# Mutating an antibody Fv against a putative restriction endonuclease

The target is a putative restriction endonuclease from Thermodesulfobacteriota.

Target sequence: MALTSSSLYHSAIAINIGGELVKQKEFRAHSELTVVIDGADYQPDLSVYKRKILHFISEQDEPKTEELPLLAIEIVSPSQTMNELIKKAEFYVGSGVPSVWIVHPQTHSITVKSQVETKIYHEGVLEDMTGIKVDLGVVFED

Starting Fv, numbered sequentially along each chain: VH: EVKLEESGGGLVQPGGSMKLSCAASGFTFSEHTADWVRQSPEKGLEWVAEIGSKLLDYAIHYAESVKGRFTVSRDDSKSSVYLQMNSLRAEDTGIYYCSGKYLVYWGQGTLVTVSA VL: QVVLTQSPGIMSASPGEKVTITCSASSSVRAIYWFQQKPGTSPKLWIYSASFLFSGVPARFRGSGSGTSYSLTISRMEAEDAATYYCQQRSISSVTFGGGTKLEIK

Folding the sequences together gives this model.
Amino acid sequence: MALTSSSLYHSAIAINIGGELVKQKEFRAHSELTVVIDGADYQPDLSVYKRKILHFISEQDEPKTEELPLLAIEIVSPSQTMNELIKKAEFYVGSGVPSVWIVHPQTHSITVKSQVETKIYHEGVLEDMTGIKVDLGVVFED
Amino acid sequence: EVKLEESGGGLVQPGGSMKLSCAASGFTFSEHTADWVRQSPEKGLEWVAEIGSKLLDYAIHYAESVKGRFTVSRDDSKSSVYLQMNSLRAEDTGIYYCSGKYLVYWGQGTLVTVSA
Amino acid sequence: QVVLTQSPGIMSASPGEKVTITCSASSSVRAIYWFQQKPGTSPKLWIYSASFLFSGVPARFRGSGSGTSYSLTISRMEAEDAATYYCQQRSISSVTFGGGTKLEIK
């Protein structure tokens, strides 16, 4: 699995999303955590889990997880095609990830994809089926 | 309205062959993985085969019980998925369901009976 | 291959009773799906990704669990809930179903 390519807009939006996610204490967000699915490595730009205590001072840190996130977030960068990101999102959904967001910097929109529907948000507060929320005004704030 | 319609089932002798078809409508078939699932009183629900969408490079997987004997295929221009079943055995008897979008959409099933 | 063992195989419940159906996996699974099937009909996706209710599923249903242990709970049994319930898991190499739990109304 190739590392996710970053860009000026991609990196700024990733932090804006992270800021919205860290406020939600029911969940734990990760940046670029490697998730192992059926023996292969995948690295969403952001991933969100039900919160559990990690005990940062313990020696139980790991380079990868086999636990699927509630939400995988992919942020479009200039070097990626939409087909590549749609394929990745379909794979995450088929693997059991409840929610996948494709974040589109150029259109200031977020596509939420799940096993049951696809919905595009252009403004306001997004809340997906997992209860995870972001304010698109904050996400895309320049 | 989403609809999946299986056809091609019937009575066949052990060692024989049969091809099942499934026609889809009411959704963009080409964007979704398609599956075959069968059901019998003895085994309950049993997944048989899966064929991915074009975006997944049409990846194919089979249950071990049918590998080498069954071939799944699809024709996106006809919104259809097929199951070629060869070297049929009595334990292949059951209702065969076509399913789409990772088992979200289901047809009504077609009965396959393998009996001498 | 992951084997899913459902318990009980068959049970009855009176209207208003709490019902719990379990699904045990032979090894840790990524996610569990639940299907409801009534006689003469095809299965219907009921609960996806362990705990999320599919569209149209009554709020009295709940899914829970992780790792190797999962359950489907009905907080208050209704006559329309009588059906067979199957758990299912998916991996890249295979999809497997549990043996089913037949739930009857008393």
């Amino acid at each position: 699995m190739a590392l996710t390519s970053s860009s000026l807009y991609h990196s700024a939006i990733a932090i804006n999303i992270g800021g919205e996610l860290v406020k939600q204490k029911e969940f734990r967000a990760h940046s670029e955590l490697t998730v192992v699915i059926d023996g292969a490595d995948y690295q969403p730009d952001l991933s969100v889990y039900k919160r559990k205590i990690l005990h940062f001072i313990s020696e139980q840190d790991e380079p990868k997880t086999e636990e699927l996130p509630l939400l995988a977030i992919e942020i479009v960068s200039p070097s990626q095609t939409m087909n590549e990101l749609i394929k990745k999102a379909e794979f995450y959904v088929g693997s059991g990830v409840p929610s996948v967001w494709i974040v589109h910097p150029q259109t200031h929109s977020i596509t939420v994809k799940s096993q049951v529907e696809t919905k595009i948000y252009h403004e306001g507060v997004l809340e997906d089926m997992t209860g995870i929320k972001v304010d698109l005004g904050v996400v895309f704030e320049d | 309205e989403v609809k999946l319609e299986e056809s091609g089932g019937g009575l066949v002798q052990p060692g024989g062959s049969m091809k099942l078809s499934c026609a889809a409508s009411g959704f963009t078939f080409s964007e979704h993985t398609a599956d075959w699932v069968r059901q019998s009183p003895e085994k309950g629900l049993e997944w048989v085969a899966e064929i991915g969408s074009k975006l997944l490079d049409y990846a194919i997987h089979y249950a071990e019980s049918v590998k080498g004997r069954f071939t799944v295929s699809r024709d996106d221009s006809k919104s259809s998925v097929y199951l070629q079943m060869n070297s049929l055995r009595a334990e292949d008897t059951g209702i065969y369901y076509c399913s789409g979008k990772y088992l979200v959409y289901w047809g009504q099933g077609t009965l396959v009976t393998v009996s001498a | 291959q992951v084997v899913l063992t459902q318990s009980p195989g068959i049970m009855s419940a009176s209207p208003g009773e709490k019902v719990t159906i379990t699904c045990s996996a032979s090894s840790s699974v990524r996610a569990i799906y639940w299907f409801q099937q009534k006689p003469g009909t095809s299965p219907k996706l009921w609960i996806y990704s362990a705990s999320f209710l599919f569209s149209g599923v009554p709020a009295r249903f709940r899914g829970s669990g992780s790792g190797t242990s999962y359950s489907l709970t009905i907080s208050r049994m209704e006559a329309e809930d009588a059906a067979t319930y199957y758990c299912q898991q998916r991996s890249i190499s295979s999809v497997t179903f549990g043996g089913g739990t037949k739930l009857e109304i008393k």

All structures and binding effects described here come from computation, not from measurement.

## Trial 1

Carrying VH Y102W + VL F54V, the binder is predicted to bind far better than the starting design. In CDR-H3, VH Y102 lies against target E90 and G94 and hydrogen-bonds through its backbone to target Q115. Tryptophan keeps these contacts and adds packing on target V93 and Q115.

In CDR-L2, VL V54 gives up most of the phenylalanine's contact with target V116. VL Y33 and Y48 gain contact with target Q115, while VH K101 loses its hydrogen bonds to the target backbone. The broader indole ring plausibly drives the gain, although neither mutation is tested alone. This variant becomes the parent.

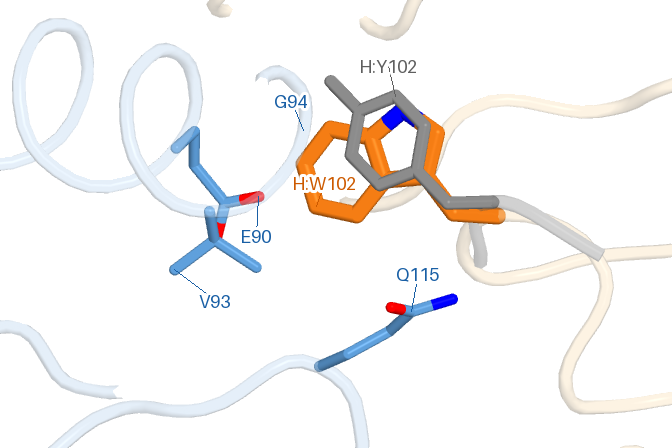
VH Y102W beside target E90, V93, G94 and Q115, with the old side chain gray, the new one orange and target residues blue. Throughout, dashed lines are the polar contacts of just the one model drawn; the text counts only contacts that most of the models share.

## Trial 2

The binder is altered by VL A31N + Y33H + I92N, and its predicted grip loosens. In CDR-L1, VL N31 hydrogen-bonds to the backbone of target G96, which alanine only grazes, but VL H33 loses most of the tyrosine's packing on target Q115. In CDR-L3, VL N92 keeps a backbone hydrogen bond to target D38 without the isoleucine's packing. VH K101 regains its bond to target V116, yet the added polar contacts apparently do not repay the lost packing. The parent is retained.

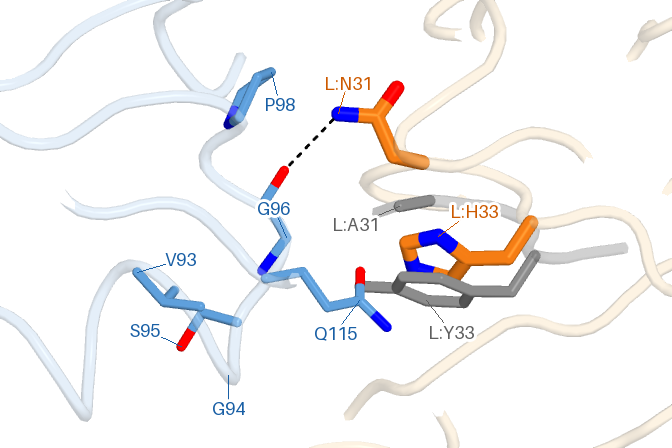
VL Y33H + A31N near target G96 and Q115.

## Trial 3

Applied to the parent, VL S49L + F52N strongly disfavors predicted binding. In the parent's CDR-L2, VL S49 hydrogen-bonds to the backbone of target G96 and rests on target P98, while VL F52 covers target P98, M129 and T130. The variant cannot be placed reliably, so its contacts are unknown. Leucine has no hydroxyl to make the serine's bond, and asparagine seems ill suited to a largely nonpolar patch. Neither mutation is kept.

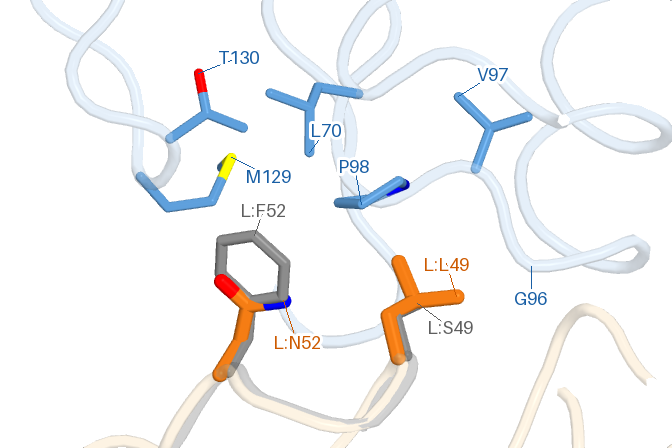
VL S49L + F52N overlaid on the parent's pose, near target G96, P98, M129 and T130.

## Trial 4

According to the model, VH W102R + VL F52L likely diminishes binding. VH R102 retains contact with target G94 and the backbone bond to target Q115, but lacks the tryptophan's packing on target E90, V93 and Q115. Despite its charge, it forms no salt bridge with that glutamate. VL L52 no longer reaches target T130, and VL S49 loses its bond to target G96. Either site could account for the decline, and the parent stands.

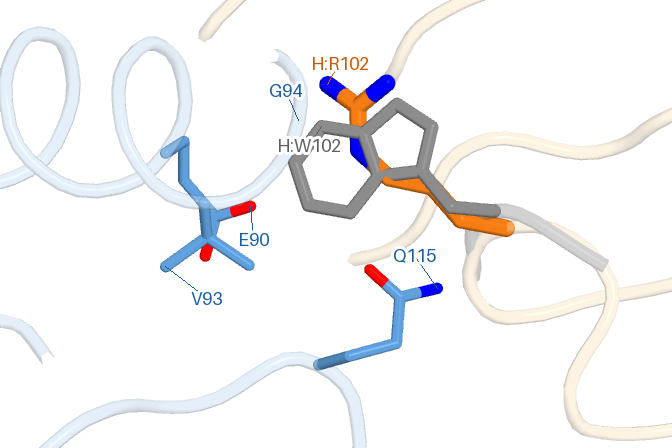
VH W102R beside target E90, V93, G94 and Q115.

## Trial 5

With VH A34M + VL R30K + VL A50T, the binder is expected to bind better than the parent. In CDR-L1, VL R30 forms a salt bridge with target D38 and contacts target L68 and S95. Lysine stays on target L68 but switches to target E66, making a salt bridge and a hydrogen bond to its backbone. This pairing may suit the loop better. VH residue 34 and VL residue 50 make no lasting target contact before or after, though indirect effects remain possible. All three mutations enter the parent.

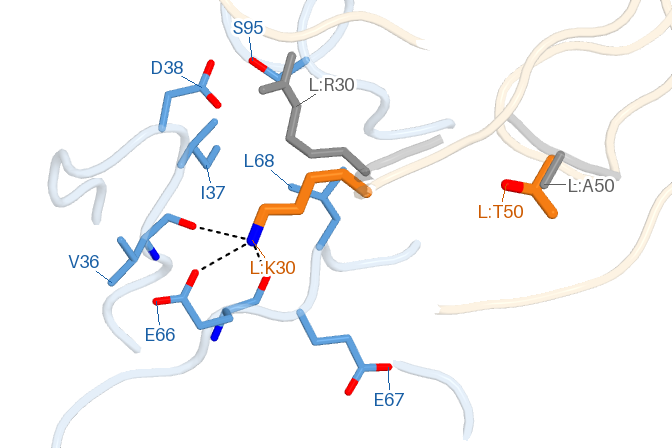
VL R30K + A50T with target D38, E66, L68 and S95.

## Trial 6

Introducing VH W102Y + VL K30R + VL F52Y loosens the modelled grip. VH Y102 lacks the hydrogen bond to target E90 and the packing on target Q115 that tryptophan makes in this parent. VL R30 returns from target E66 to D38. VL Y52 preserves the phenylalanine's contacts, and VH L56 gains contact with target K87, so the two reversions are the likelier causes. The parent is unchanged.

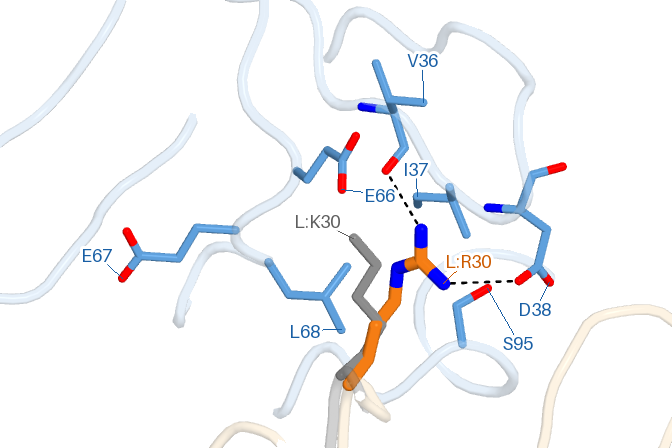
VL K30R among target I37, D38, E66 and L68.

## Trial 7

In the parent, VL A31G + F52L is computed to disfavor binding. VL G31 loses the alanine's light touch on target G96, and VL L52 holds target M129 but not P98 or T130. Also lost are the VL S49 bond to target G96, the VL K30 salt bridge and VH L55 packing on target N83. The smaller side chains may let the binder shift across the site. The variant is set aside.

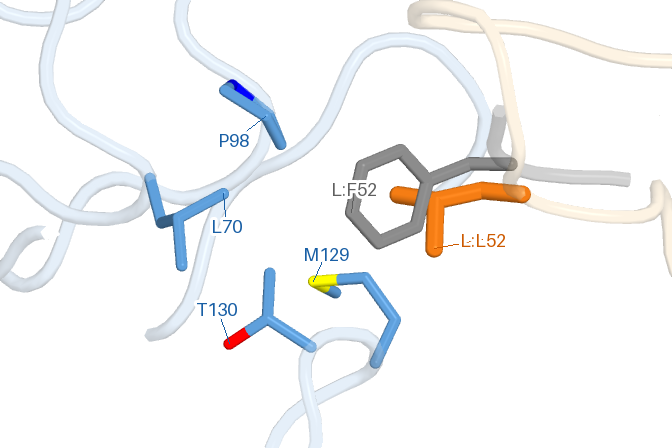
VL F52L beside target L70, P98, M129 and T130.

## Trial 8

The model indicates that VH T33N + G52Q likely enhances binding. These positions, in CDR-H1 and CDR-H2 respectively, have no persistent target contact in either design. Nearby, VH L56 gains packing on target K87. The larger polar side chains might reshape CDR-H2, but direct contacts do not explain the result. This variant becomes the parent.

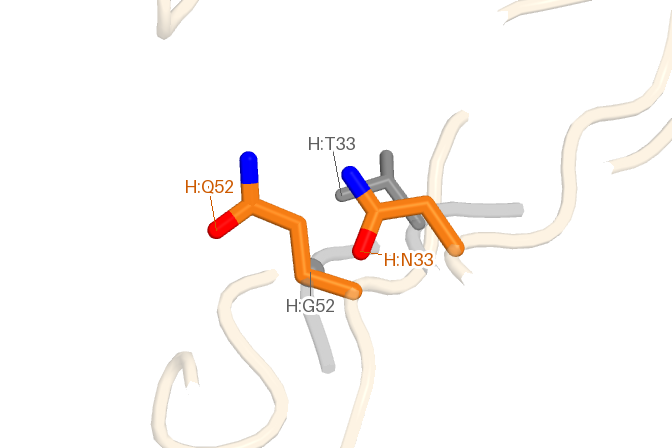
VH T33N + G52Q, with no target residue close enough to be drawn.

## Trial 9

Carrying VH L55T + L56P, the binder is predicted to bind far worse than the parent. These CDR-H2 leucines lie along a target helix, VH L55 against its N83, I86 and K87, and VH L56 against its K87. VH T55 instead only brushes target I120, VH P56 makes no stable contact, and VH W102 loses its bond to target E90. Loss of nonpolar surface probably matters, and proline may also distort the loop. Both leucines stay.

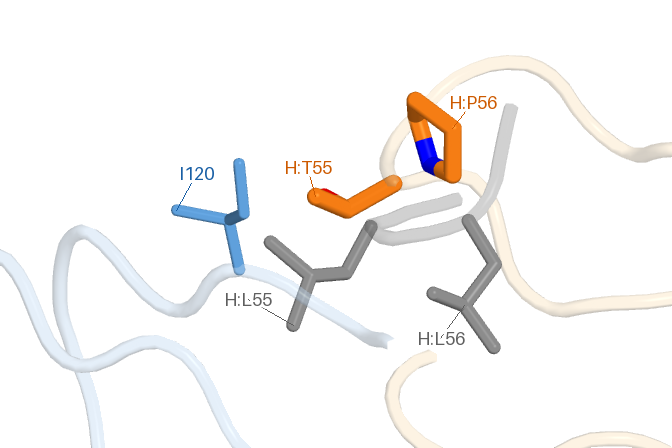
VH L55T + L56P near target I120, with the parent overlaid on the variant's pose.

## Trial 10

The binder is altered by VL Y33T + S91K, and its predicted grip stays about the same. VL T33 loses most of the tyrosine's contact with target Q115, whereas VL K91 in CDR-L3 packs against target D38, which serine hardly reaches. The effects may cancel, or both may be small. The parent is retained.

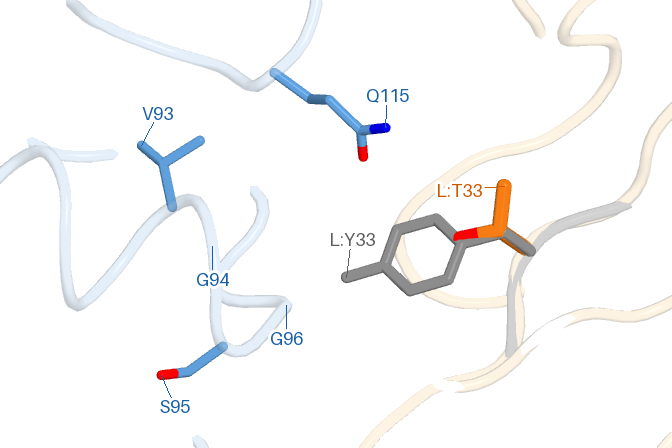
VL Y33T near target G94, G96 and Q115.

## Trial 11

Applied to the parent, VH D57N + VL Y48L + VL S49R strongly disfavors computed binding. In the parent, VH D57 forms a salt bridge with target K87, framework residue VL Y48 rests on target Q115 and V116, and VL S49 bonds to target G96. No dependable complex emerges for the variant. Lost charge, lost aromatic surface and crowding by arginine are all plausible causes. None of the mutations is kept.

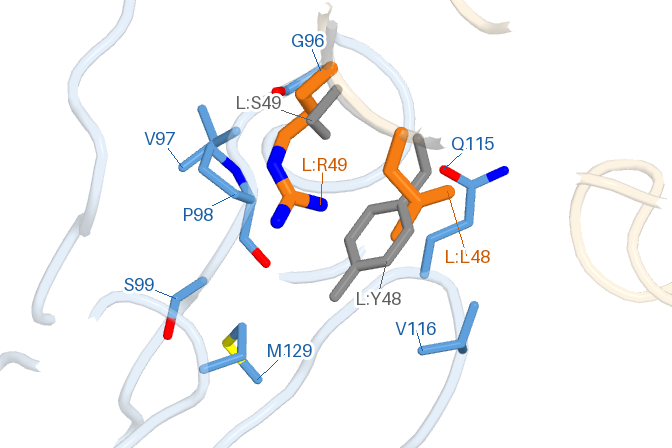
VL S49R + Y48L overlaid on the parent's pose, near target G96, P98, Q115 and V116.

## Trial 12

From what the model says, VL F52I + I92N likely has little effect on binding. VL I52 keeps contact with target P98 and M129 but loses target L70 and T130. VL N92 makes a backbone hydrogen bond to target D38, which isoleucine only skims here, and VL Y48 gains contact with target S114. Unlike in the VL F52L variants, the VL S49 hydrogen bond survives, which may help explain the tolerance. The parent stands.

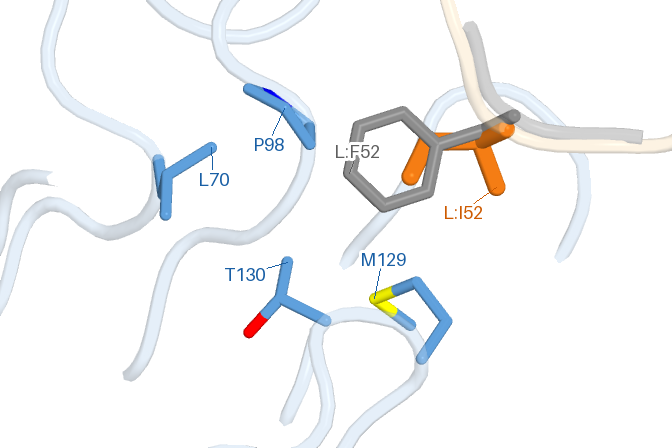
VL F52I beside target L70, P98, M129 and T130.

## Trial 13

With VH K101V + VL S49Y + VL I92D, the binder is expected to bind far worse than the parent. Its placement is too uncertain to assign contacts. Valine cannot reproduce the VH K101 side-chain bond to the backbone of target V116, tyrosine may not fit where VL S49 meets target G96 and P98, and VL D92 could repel target D38. The variant is dropped.

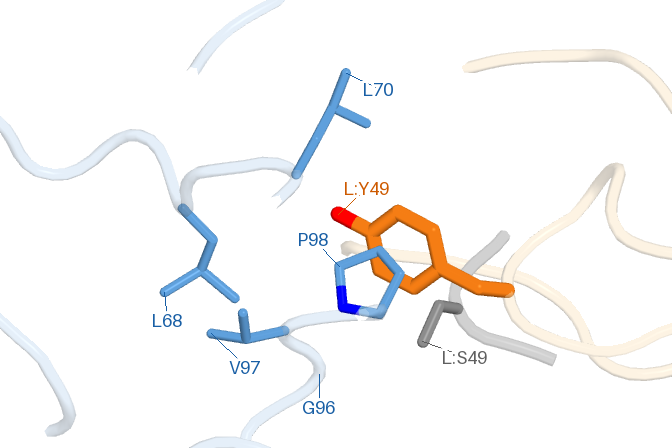
VL S49Y near target L68, L70, G96, V97 and P98.

## Trial 14

Introducing VH L55Q + K101Y loosens the modelled grip. VH Q55 touches target I86 but loses the leucine's contacts with target N83 and K87. VH Y101 trades the lysine's bond to target V116 for packing on target E90 and Q115. It also hydrogen-bonds to target E90 while VH W102 ceases to, suggesting that the two compete. The parent is retained.

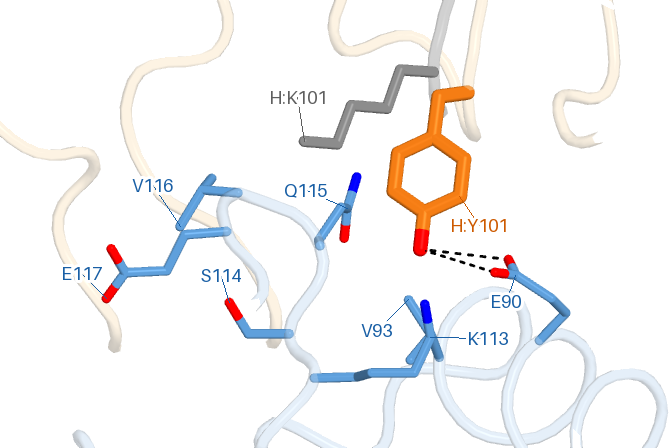
VH K101Y among target E90, Q115 and V116.

## Final design and target preferences

The best design comes from trial 8 and is predicted to bind far better than the start, with a confidently modelled interface. It carries VH T33N + A34M + G52Q + Y102W and VL R30K + A50T + F54V.

Final sequence: VH: EVKLEESGGGLVQPGGSMKLSCAASGFTFSEHNMDWVRQSPEKGLEWVAEIQSKLLDYAIHYAESVKGRFTVSRDDSKSSVYLQMNSLRAEDTGIYYCSGKWLVYWGQGTLVTVSA VL: QVVLTQSPGIMSASPGEKVTITCSASSSVKAIYWFQQKPGTSPKLWIYSTSFLVSGVPARFRGSGSGTSYSLTISRMEAEDAATYYCQQRSISSVTFGGGTKLEIK

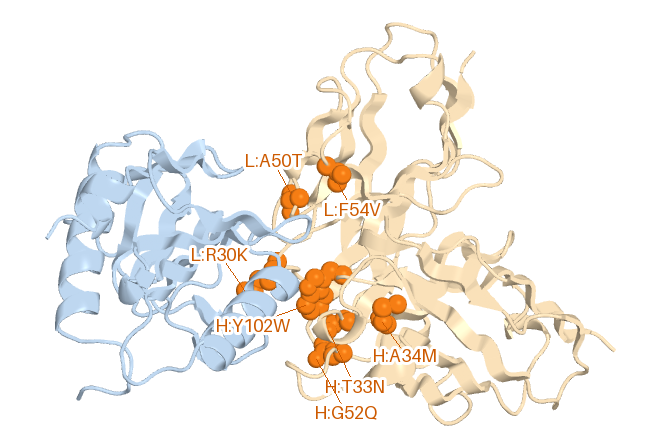
The final complex, with the target pale blue, the binder pale orange and side chains that differ from the start as orange spheres.

Because mutations are always tested in groups, preferences at single positions are inferences. On VH, the predictions favor tryptophan at 102 to span target E90, G94 and Q115, and lysine at 101 to reach the backbone of target V116. They also favor leucines at VH 55 and 56 against the target helix, with acidic VH D57 opposite target K87.

On VL, they favor lysine at 30 near target E66, tyrosine at 48 on target Q115 and V116, and a small hydrogen-bond donor at 49 beside target G96. VL 52 appears to need a nonpolar side chain over target P98 and M129: phenylalanine serves, and isoleucine is tolerated alongside VL I92N, but both leucine variants fare worse.

The changes most worth avoiding are bulky replacements for VL S49 and removal of both CDR-H2 leucines, since one or the other accompanies every large predicted loss.